Side-chain edits in a nanobody against a NADAR domain protein

The binder covered a largely helical surface, bordered by strand and loop residues, on a NADAR domain-containing protein from a marine sediment metagenome. All structures and binding outcomes described here were computed, and none was checked by experiment.

Target sequence: MNTIDSFRGTYAFFSNFYPAKVTYNGYTYQTSEHAFQAAKTTNKKDHDYIVNATLKQVKARSREIKSRWRPDWHSVKTVIMAEIVYHKFDQNPSLCARLKATGDAILIEGNWWRDTYWGVYEGKGKNMLGKVLMIVRNNL

Starting nanobody sequence: QVQLQESGGGLVQAGGSLRLSCAASGNVSSILRMGWYRQAPGKEREFVAGIFFSLTNYADSVKGRFTISRDNAKNTVYLQMNSLKPEDTAVYYCAAKLKPYGTWYWGQGTQVTVSS

This is the structural model for those sequences.
Amino acid sequence: MNTIDSFRGTYAFFSNFYPAKVTYNGYTYQTSEHAFQAAKTTNKKDHDYIVNATLKQVKARSREIKSRWRPDWHSVKTVIMAEIVYHKFDQNPSLCARLKATGDAILIEGNWWRDTYWGVYEGKGKNMLGKVLMIVRNNL
Amino acid sequence: QVQLQESGGGLVQAGGSLRLSCAASGNVSSILRMGWYRQAPGKEREFVAGIFFSLTNYADSVKGRFTISRDNAKNTVYLQMNSLKPEDTAVYYCAAKLKPYGTWYWGQGTQVTVSS
Repeated sequence: MNTIDSFRGTYAFFSNFYPAKVTYNGYTYQTSEHAFQAAKTTNKKDHDYIVNATLKQVKARSREIKSRWRPDWHSVKTVIMAEIVYHKFDQNPSLCARLKATGDAILIEGNWWRDTYWGVYEGKGKNMLGKVLMIVRNNL
Repeated sequence: QVQLQESGGGLVQAGGSLRLSCAASGNVSSILRMGWYRQAPGKEREFVAGIFFSLTNYADSVKGRFTISRDNAKNTVYLQMNSLKPEDTAVYYCAAKLKPYGTWYWGQGTQVTVSS
């Protein structure tokens, strides 16, 4: 069984920061990261603030408005990520084909920035983005 | 277009159990995600539980007490509610989110009343 543990180079398209448009909840986002951060918002002003960010800004802008995130965010964030990832690959056929071509490979978001929820840092983490990608791969 | 029909609500004593069902019909192949929300009188509708293929998620207030499951052959989602509390009293709504763009569809709701 093969393992892909870095979302860079050939596998950069697994990253939420990869430039792939995704339409979700009636809006077309420039990346799945923008879609994910915008999903935290509860009003149009905050939504516009997030979606108009550059990739470098988008996470920082989300943190600036944290007091106004949807109150259930912690409970829904993983399923929202899964929906957005599904739409990313469903709506981008060339990326869908590349994801399917990984077969039954284990997908791990290896990282150095210490994210242990979405990925794996120094052998530790829940790898939730990797798990979401593998679930989506099996249901496209 | 999908239609969602909830059932299984009712009156139950605190500490008791209920099982809610949500049967989906219509364009069921387009359903991407299903879940349960609830609304108590004078309060906003709040998330309870969701299911996306094999992934499940729960509100903190029900974790460990409620279980969501799905029967794909029947296009039906269940909410097993154990150790019910008066605070669980609400109208429970089934919701489905459809591909390709995540459009929401809602059932009409089923009342759950937990007496002390």

Residues are numbered sequentially along each chain, not by an antibody scheme. Every edit was in the binder, and each variant was compared with its parent, the best design up to that point.

Variant 1. L55V ranked worse than the starting design. In CDR2, Leu55 had rested against target Ile135, whereas the shorter valine lay against target Thr78 and Val79. The binder also lost hydrogen bonds to target Tyr24 and Gln91, so the cost may have come from a wider shift in fit.

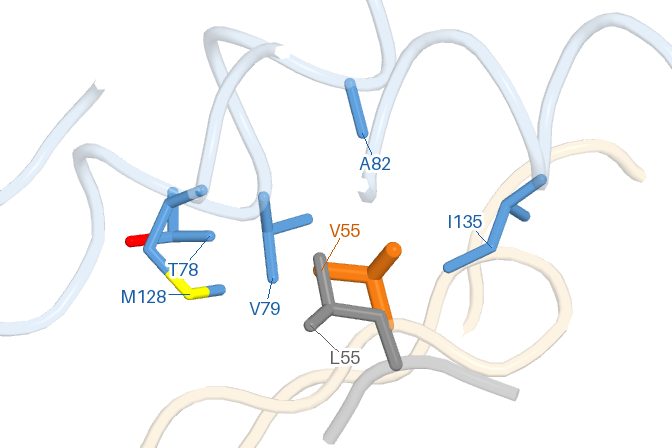
L55V near target Thr78, Val79 and Ile135, with the old side chain in gray, the new one in orange and target residues in blue. These views use one predicted model apiece and draw its polar contacts as dashes; a bond that most other predictions lack is treated as absent in the text.

Variant 2. F53L with A59P was predicted to destabilize the complex. Leu53 in CDR2 kept the phenylalanine's contacts with target Ile135 and Asn139 but exchanged Tyr86 for Val136. Position 59 only grazed target Ser75 before and after, while binder Lys97 lost its hydrogen bond to target Tyr24. Either the missing ring or the backbone constraint of proline could have been responsible.

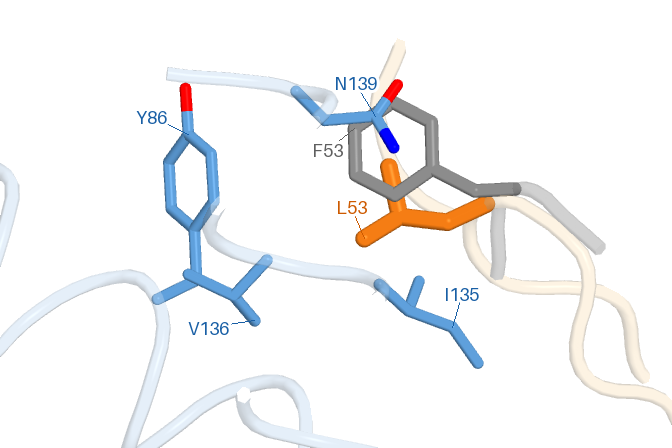
F53L beside target Tyr86, Ile135, Val136 and Asn139.

Variant 3. Y101V was predicted to be harmless but brought no gain, so the parent was kept. Tyr101 in CDR3 had touched target Thr23 and formed a main-chain hydrogen bond with target Asn25. Valine made no persistent contact, which suggested that the tyrosine contributed little.

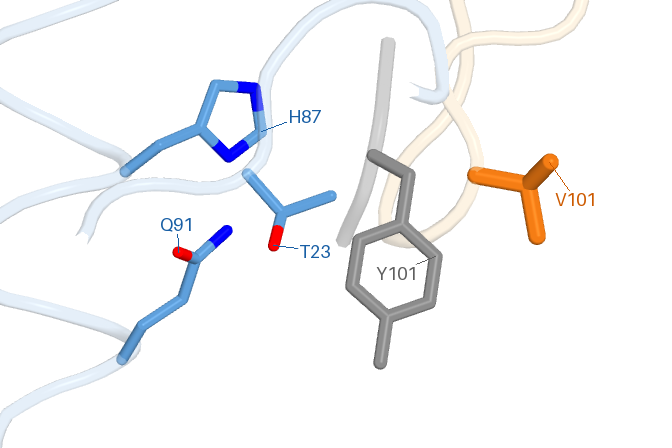
Y101V with target Thr23, His87 and Gln91.

Variant 4. R33K, F52G and L55W together were strongly disfavored by the calculation, which found no reliable binding arrangement. In the parent, CDR1 Arg33 formed a salt bridge with target Glu83, Phe52 lay against target Ala82 and Tyr86, and Leu55 met Ile135. Removing a ring at 52 while adding a larger one at 55 plausibly spoiled the hydrophobic fit, although no edit was isolated.

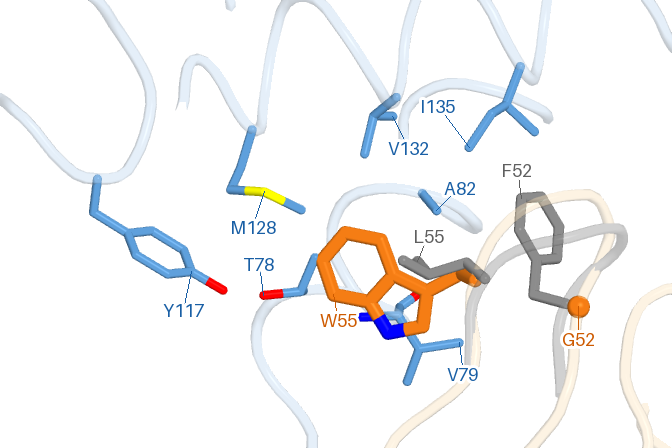
L55W and F52G laid onto the parent's pose, near target Thr78, Val79, Ala82 and Ile135.

Variant 5. L32M left the ranking essentially unchanged and was not retained. Methionine, another flexible nonpolar residue, reproduced the contacts of this CDR1 leucine with target Tyr86 and His87. The backbone of binder Pro100 lost its hydrogen bonds to target His87 and Gln91 at no evident cost.

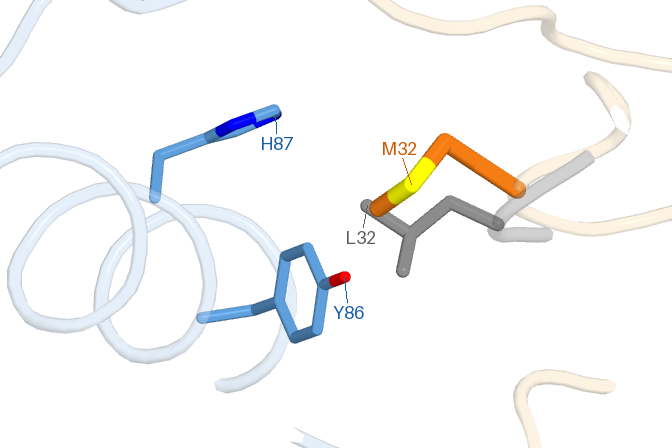
L32M beside target Tyr86 and His87.

Variant 6. F53Y with Y101G was predicted to stabilize the complex, and this design became the parent. Tyr53 stayed against target Ile135 and Asn139 but left Tyr86, while Gly101 only brushed target Asn25 and Gly26. Binder Leu32 gained contact with target Glu83 and Phe52 with Ile135, although the Pro100 hydrogen bonds disappeared. The nanobody may have settled more closely onto the helices, but the credit could not be divided between the edits.

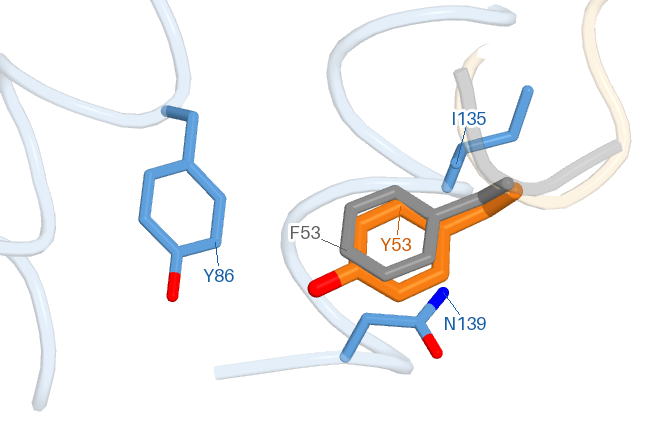
F53Y with target Tyr86, Ile135 and Asn139.

Variant 7. The combination of L32K, F52K and K97N was predicted to be very harmful, and its placement on the target was uncertain. Leu32 had touched target Glu83, Tyr86 and His87, and Phe52 had covered Ala82, Tyr86, Ile135 and Val136. Lysines there would bring charge onto a largely nonpolar surface, a likely penalty. Asn97 in CDR3 also could not keep the lysine's salt bridge to target Glu83.

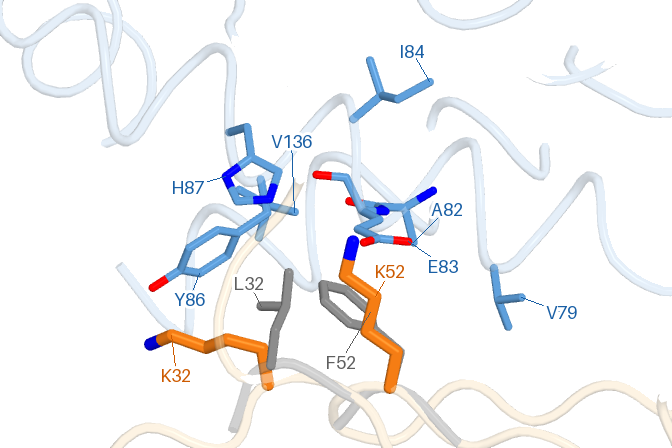
F52K and L32K laid onto the parent's pose, near target Ala82, Glu83, Tyr86 and His87.

Variant 8. T103P alone ranked far worse, with no dependable model of the complex. Thr103 had made no lasting contact with the target, so lost contacts did not explain the result. Proline lacks an amide hydrogen and restricts the backbone, and it may have distorted CDR3.

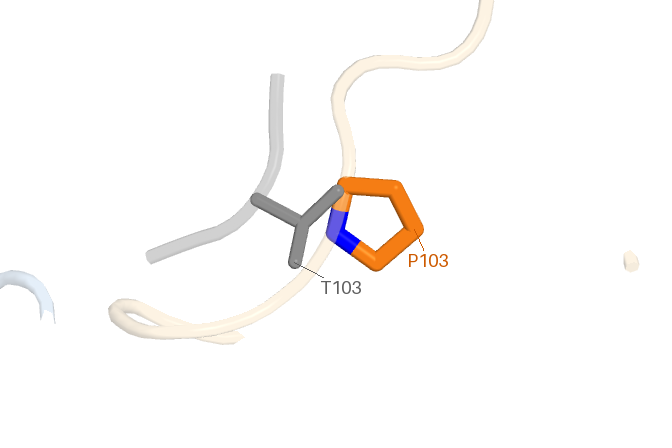
T103P, with no target residue close enough to be drawn.

Variant 9. A design carrying L32V, F52N and L55M was expected to be a much weaker binder and could not be placed reliably. Valine shortened the side chain facing target Tyr86 and His87, and methionine replaced a leucine that in this parent lay on target Thr78 and Val79. The small, polar Asn52 seemed a poor cover for target Ala82, Ile135 and Val136, though its effect was not separable.

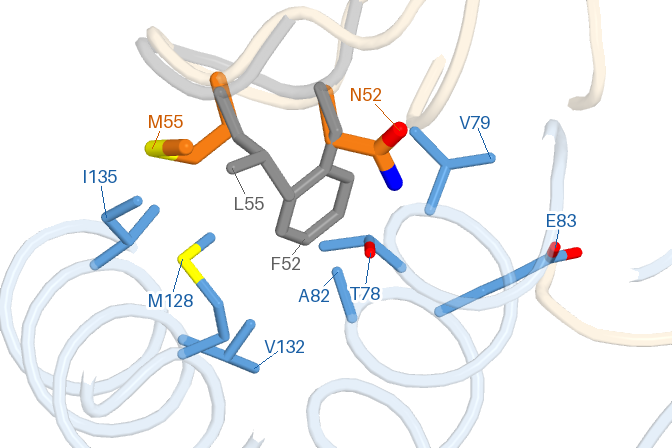
L55M and F52N laid onto the parent's pose, near target Thr78, Val79, Ala82 and Ile135.

Variant 10. The calculation strongly disfavored L55F. Phenylalanine kept the leucine's contact with target Thr78, gave up Val79 and reached Met128 and Ile135. These new hydrophobic partners did not explain the decline. Since valine had also fared worse, the site appeared to select for leucine's size and shape.

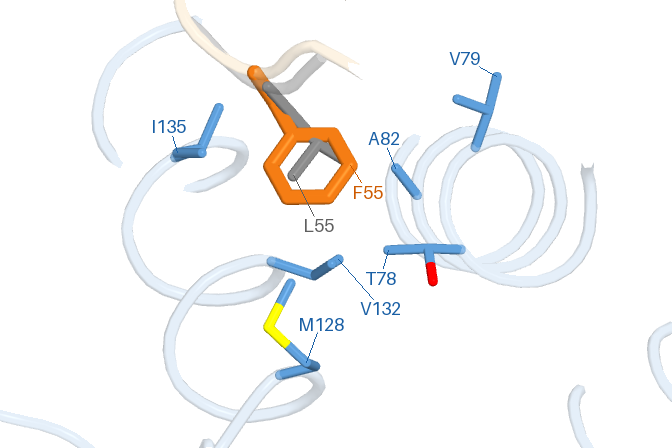
L55F among target Thr78, Val79, Met128 and Ile135.

Variant 11. F52M, Y53H and G102S were together predicted to destabilize the complex severely. Met52 touched target Ala82, Glu83 and Tyr86 but lost the phenylalanine's reach to Ile135 and Val136. His53 kept the tyrosine's partners and added a hydrogen bond to target Asn139, while Ser102 in CDR3 lay more firmly against target Asn25 than glycine had. These gains may have been outweighed by poorer coverage at 52 or by the loss of glycine's flexibility.

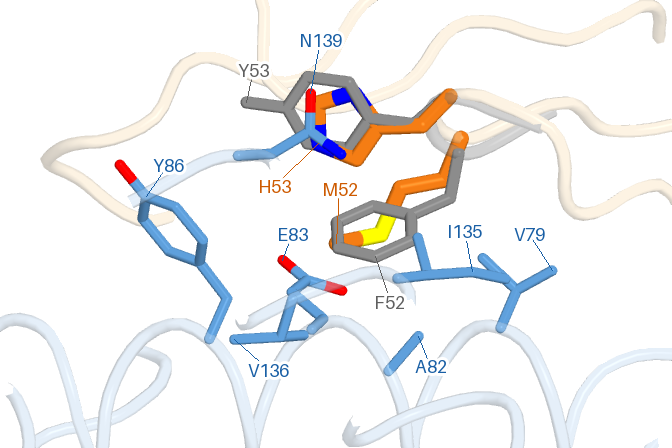
F52M and Y53H near target Ala82, Tyr86, Ile135, Val136 and Asn139.

Variant 12. N57A was predicted to be helpful and was carried forward. Asn57 in CDR2 had hydrogen-bonded to the backbone of target Ser75 and pressed against Val79, whereas alanine made only glancing contact with either. One possible explanation was that the hydrogen bond had not repaid the cost of drawing a polar amide out of water beside a valine.

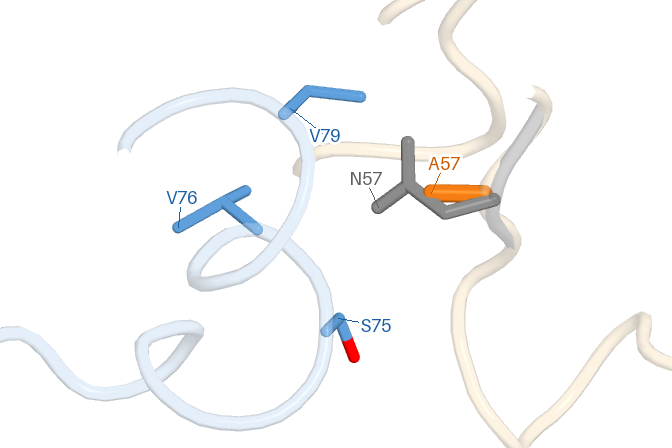
N57A beside target Ser75, Val76 and Val79.

Variant 13. R33S, K97V and P100D jointly ranked better and produced the next parent. Arg33 and Lys97 had each formed a salt bridge with target Glu83. Ser33 now hydrogen-bonded to that glutamate and Val97 rested against it, without the lysine's hydrogen bonds to target Tyr24 and Asn25. Asp100 just reached target His87, where proline had made no stable contact. New hydrogen bonds ran from the backbone of framework Phe47 to target Asp72 and from that of binder Leu98 to His87. The shorter side chains may have allowed a closer approach, although none was tested alone.

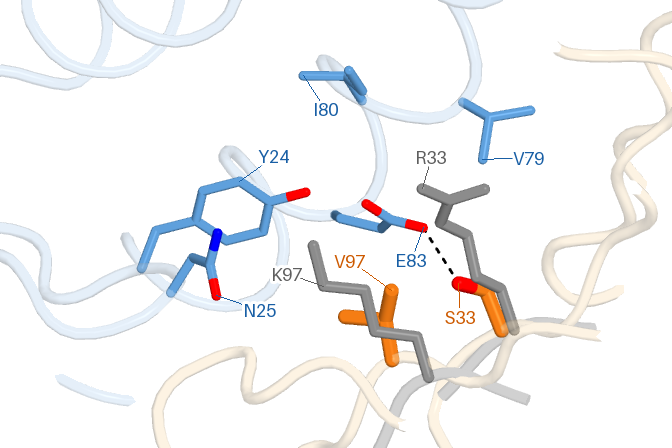
K97V and R33S near target Tyr24, Asn25, Val79 and Glu83.

Variant 14. W104A was neither favored nor disfavored, and the parent stood. The CDR3 tryptophan had leaned on target Asn25, which alanine scarcely reached. The large ring therefore seemed to add little.

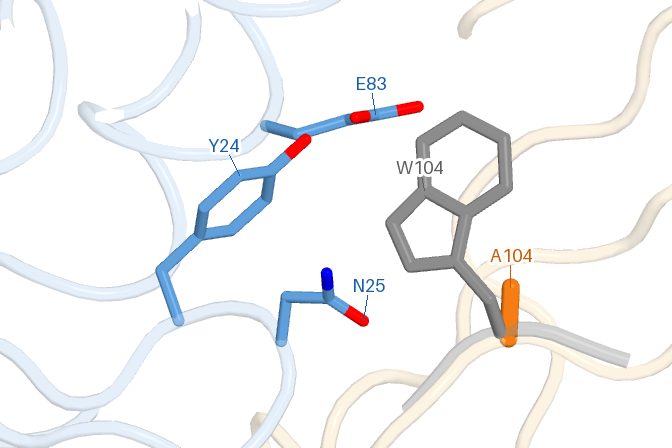
W104A with target Tyr24, Asn25 and Glu83.

Variant 15. W104Y was expected to bind about as strongly as the parent and was not adopted. Tyrosine preserved the contact with target Asn25 and added a hydrogen bond to target Tyr24. That bond may simply have replaced one to water, consistent with a tolerant position.

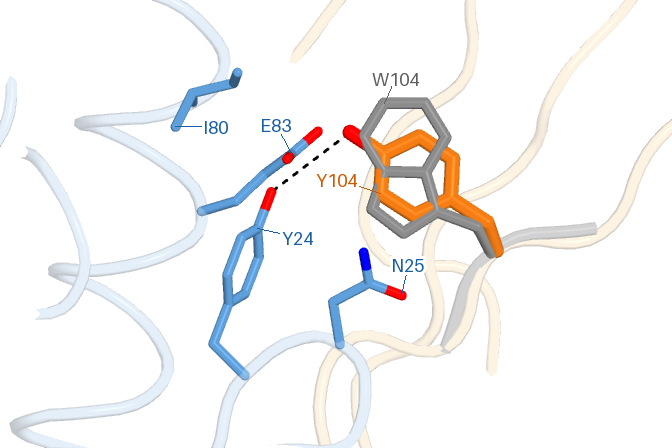
W104Y with target Tyr24, Asn25, Ile80 and Glu83.

Variant 16. L32M with G101W was predicted to be harmful. Met32 kept the leucine's contacts with target Glu83 and Tyr86 and added His87. Trp101 retained the main-chain hydrogen bond that glycine made to target Asn25 in this parent, and also touched Thr23. The added contacts did not account for the decline. Because L32M had been neutral earlier, bulk at 101 was the likelier cause, though that comparison involved a different parent.

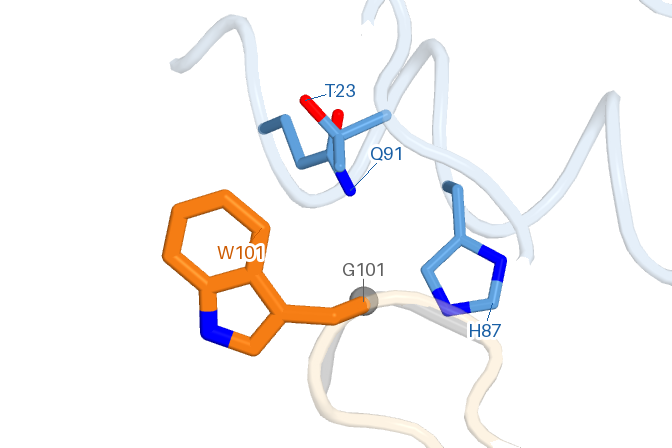
G101W near target Thr23, His87 and Gln91.

Variant 17. L98Y ranked level with the parent, which was retained. Both leucine and tyrosine at this CDR3 position hydrogen-bonded to target His87 through the backbone, which probably explained why the side chain mattered little.

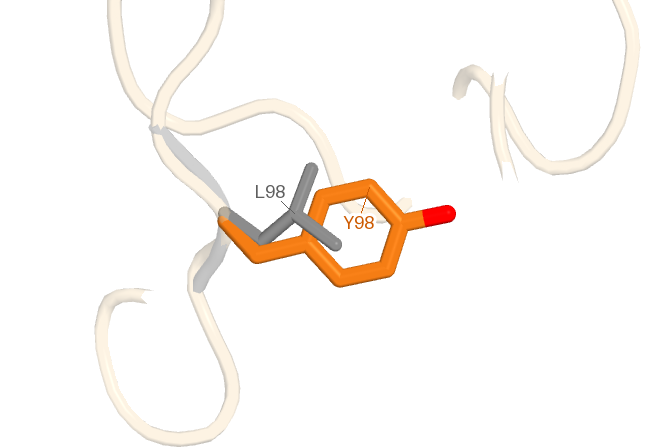
L98Y, with no target residue close enough to be drawn.

The best design overall was variant 13, carrying R33S, F53Y, N57A, K97V, P100D and Y101G. It ranked far better than the starting nanobody, and its interface was predicted with confidence.

Final sequence: QVQLQESGGGLVQAGGSLRLSCAASGNVSSILSMGWYRQAPGKEREFVAGIFYSLTAYADSVKGRFTISRDNAKNTVYLQMNSLKPEDTAVYYCAAVLKDGGTWYWGQGTQVTVSS

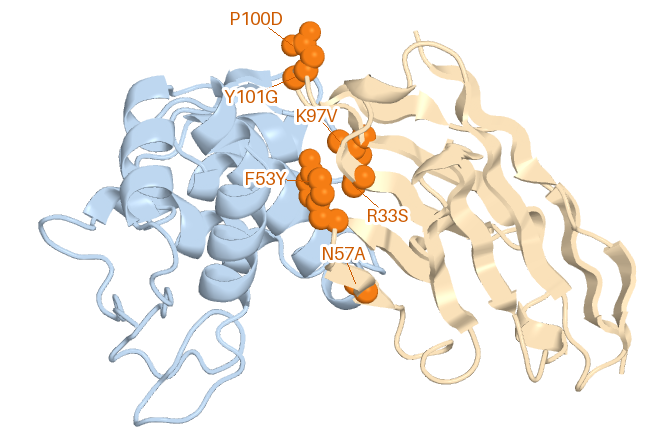
The final complex, with the target in pale blue, the binder in pale orange and side chains that differ from the start as orange spheres.

The predictions favored hydrophobic coverage of the target's helices by CDR2. Binder Phe52 spanned target Ala82, Glu83, Tyr86, Ile135 and Val136, and every variant that replaced it fared far worse, although always with other edits present. It was flanked by an aromatic Tyr53 against target Ile135 and Asn139 and by Leu55 against Thr78, with alanine preferred to asparagine at 57. Leucine or methionine suited position 32 beside target Tyr86, and framework Phe47 covered target Asp72, Ser75 and Val76.

Target Glu83 did not require a positive partner, since the best design met it with a small hydrogen-bonding Ser33 and a compact, nonpolar Val97. CDR3 engaged target Asn25 and His87 mainly through the backbone of Leu98, Lys99, Gly101 and Gly102, while the side chains at 98 and 104 tolerated the changes tried. The calculations argued against valine or phenylalanine at 55 and proline at 103, and, less directly, against losing the ring at 52 or placing tryptophan at 101.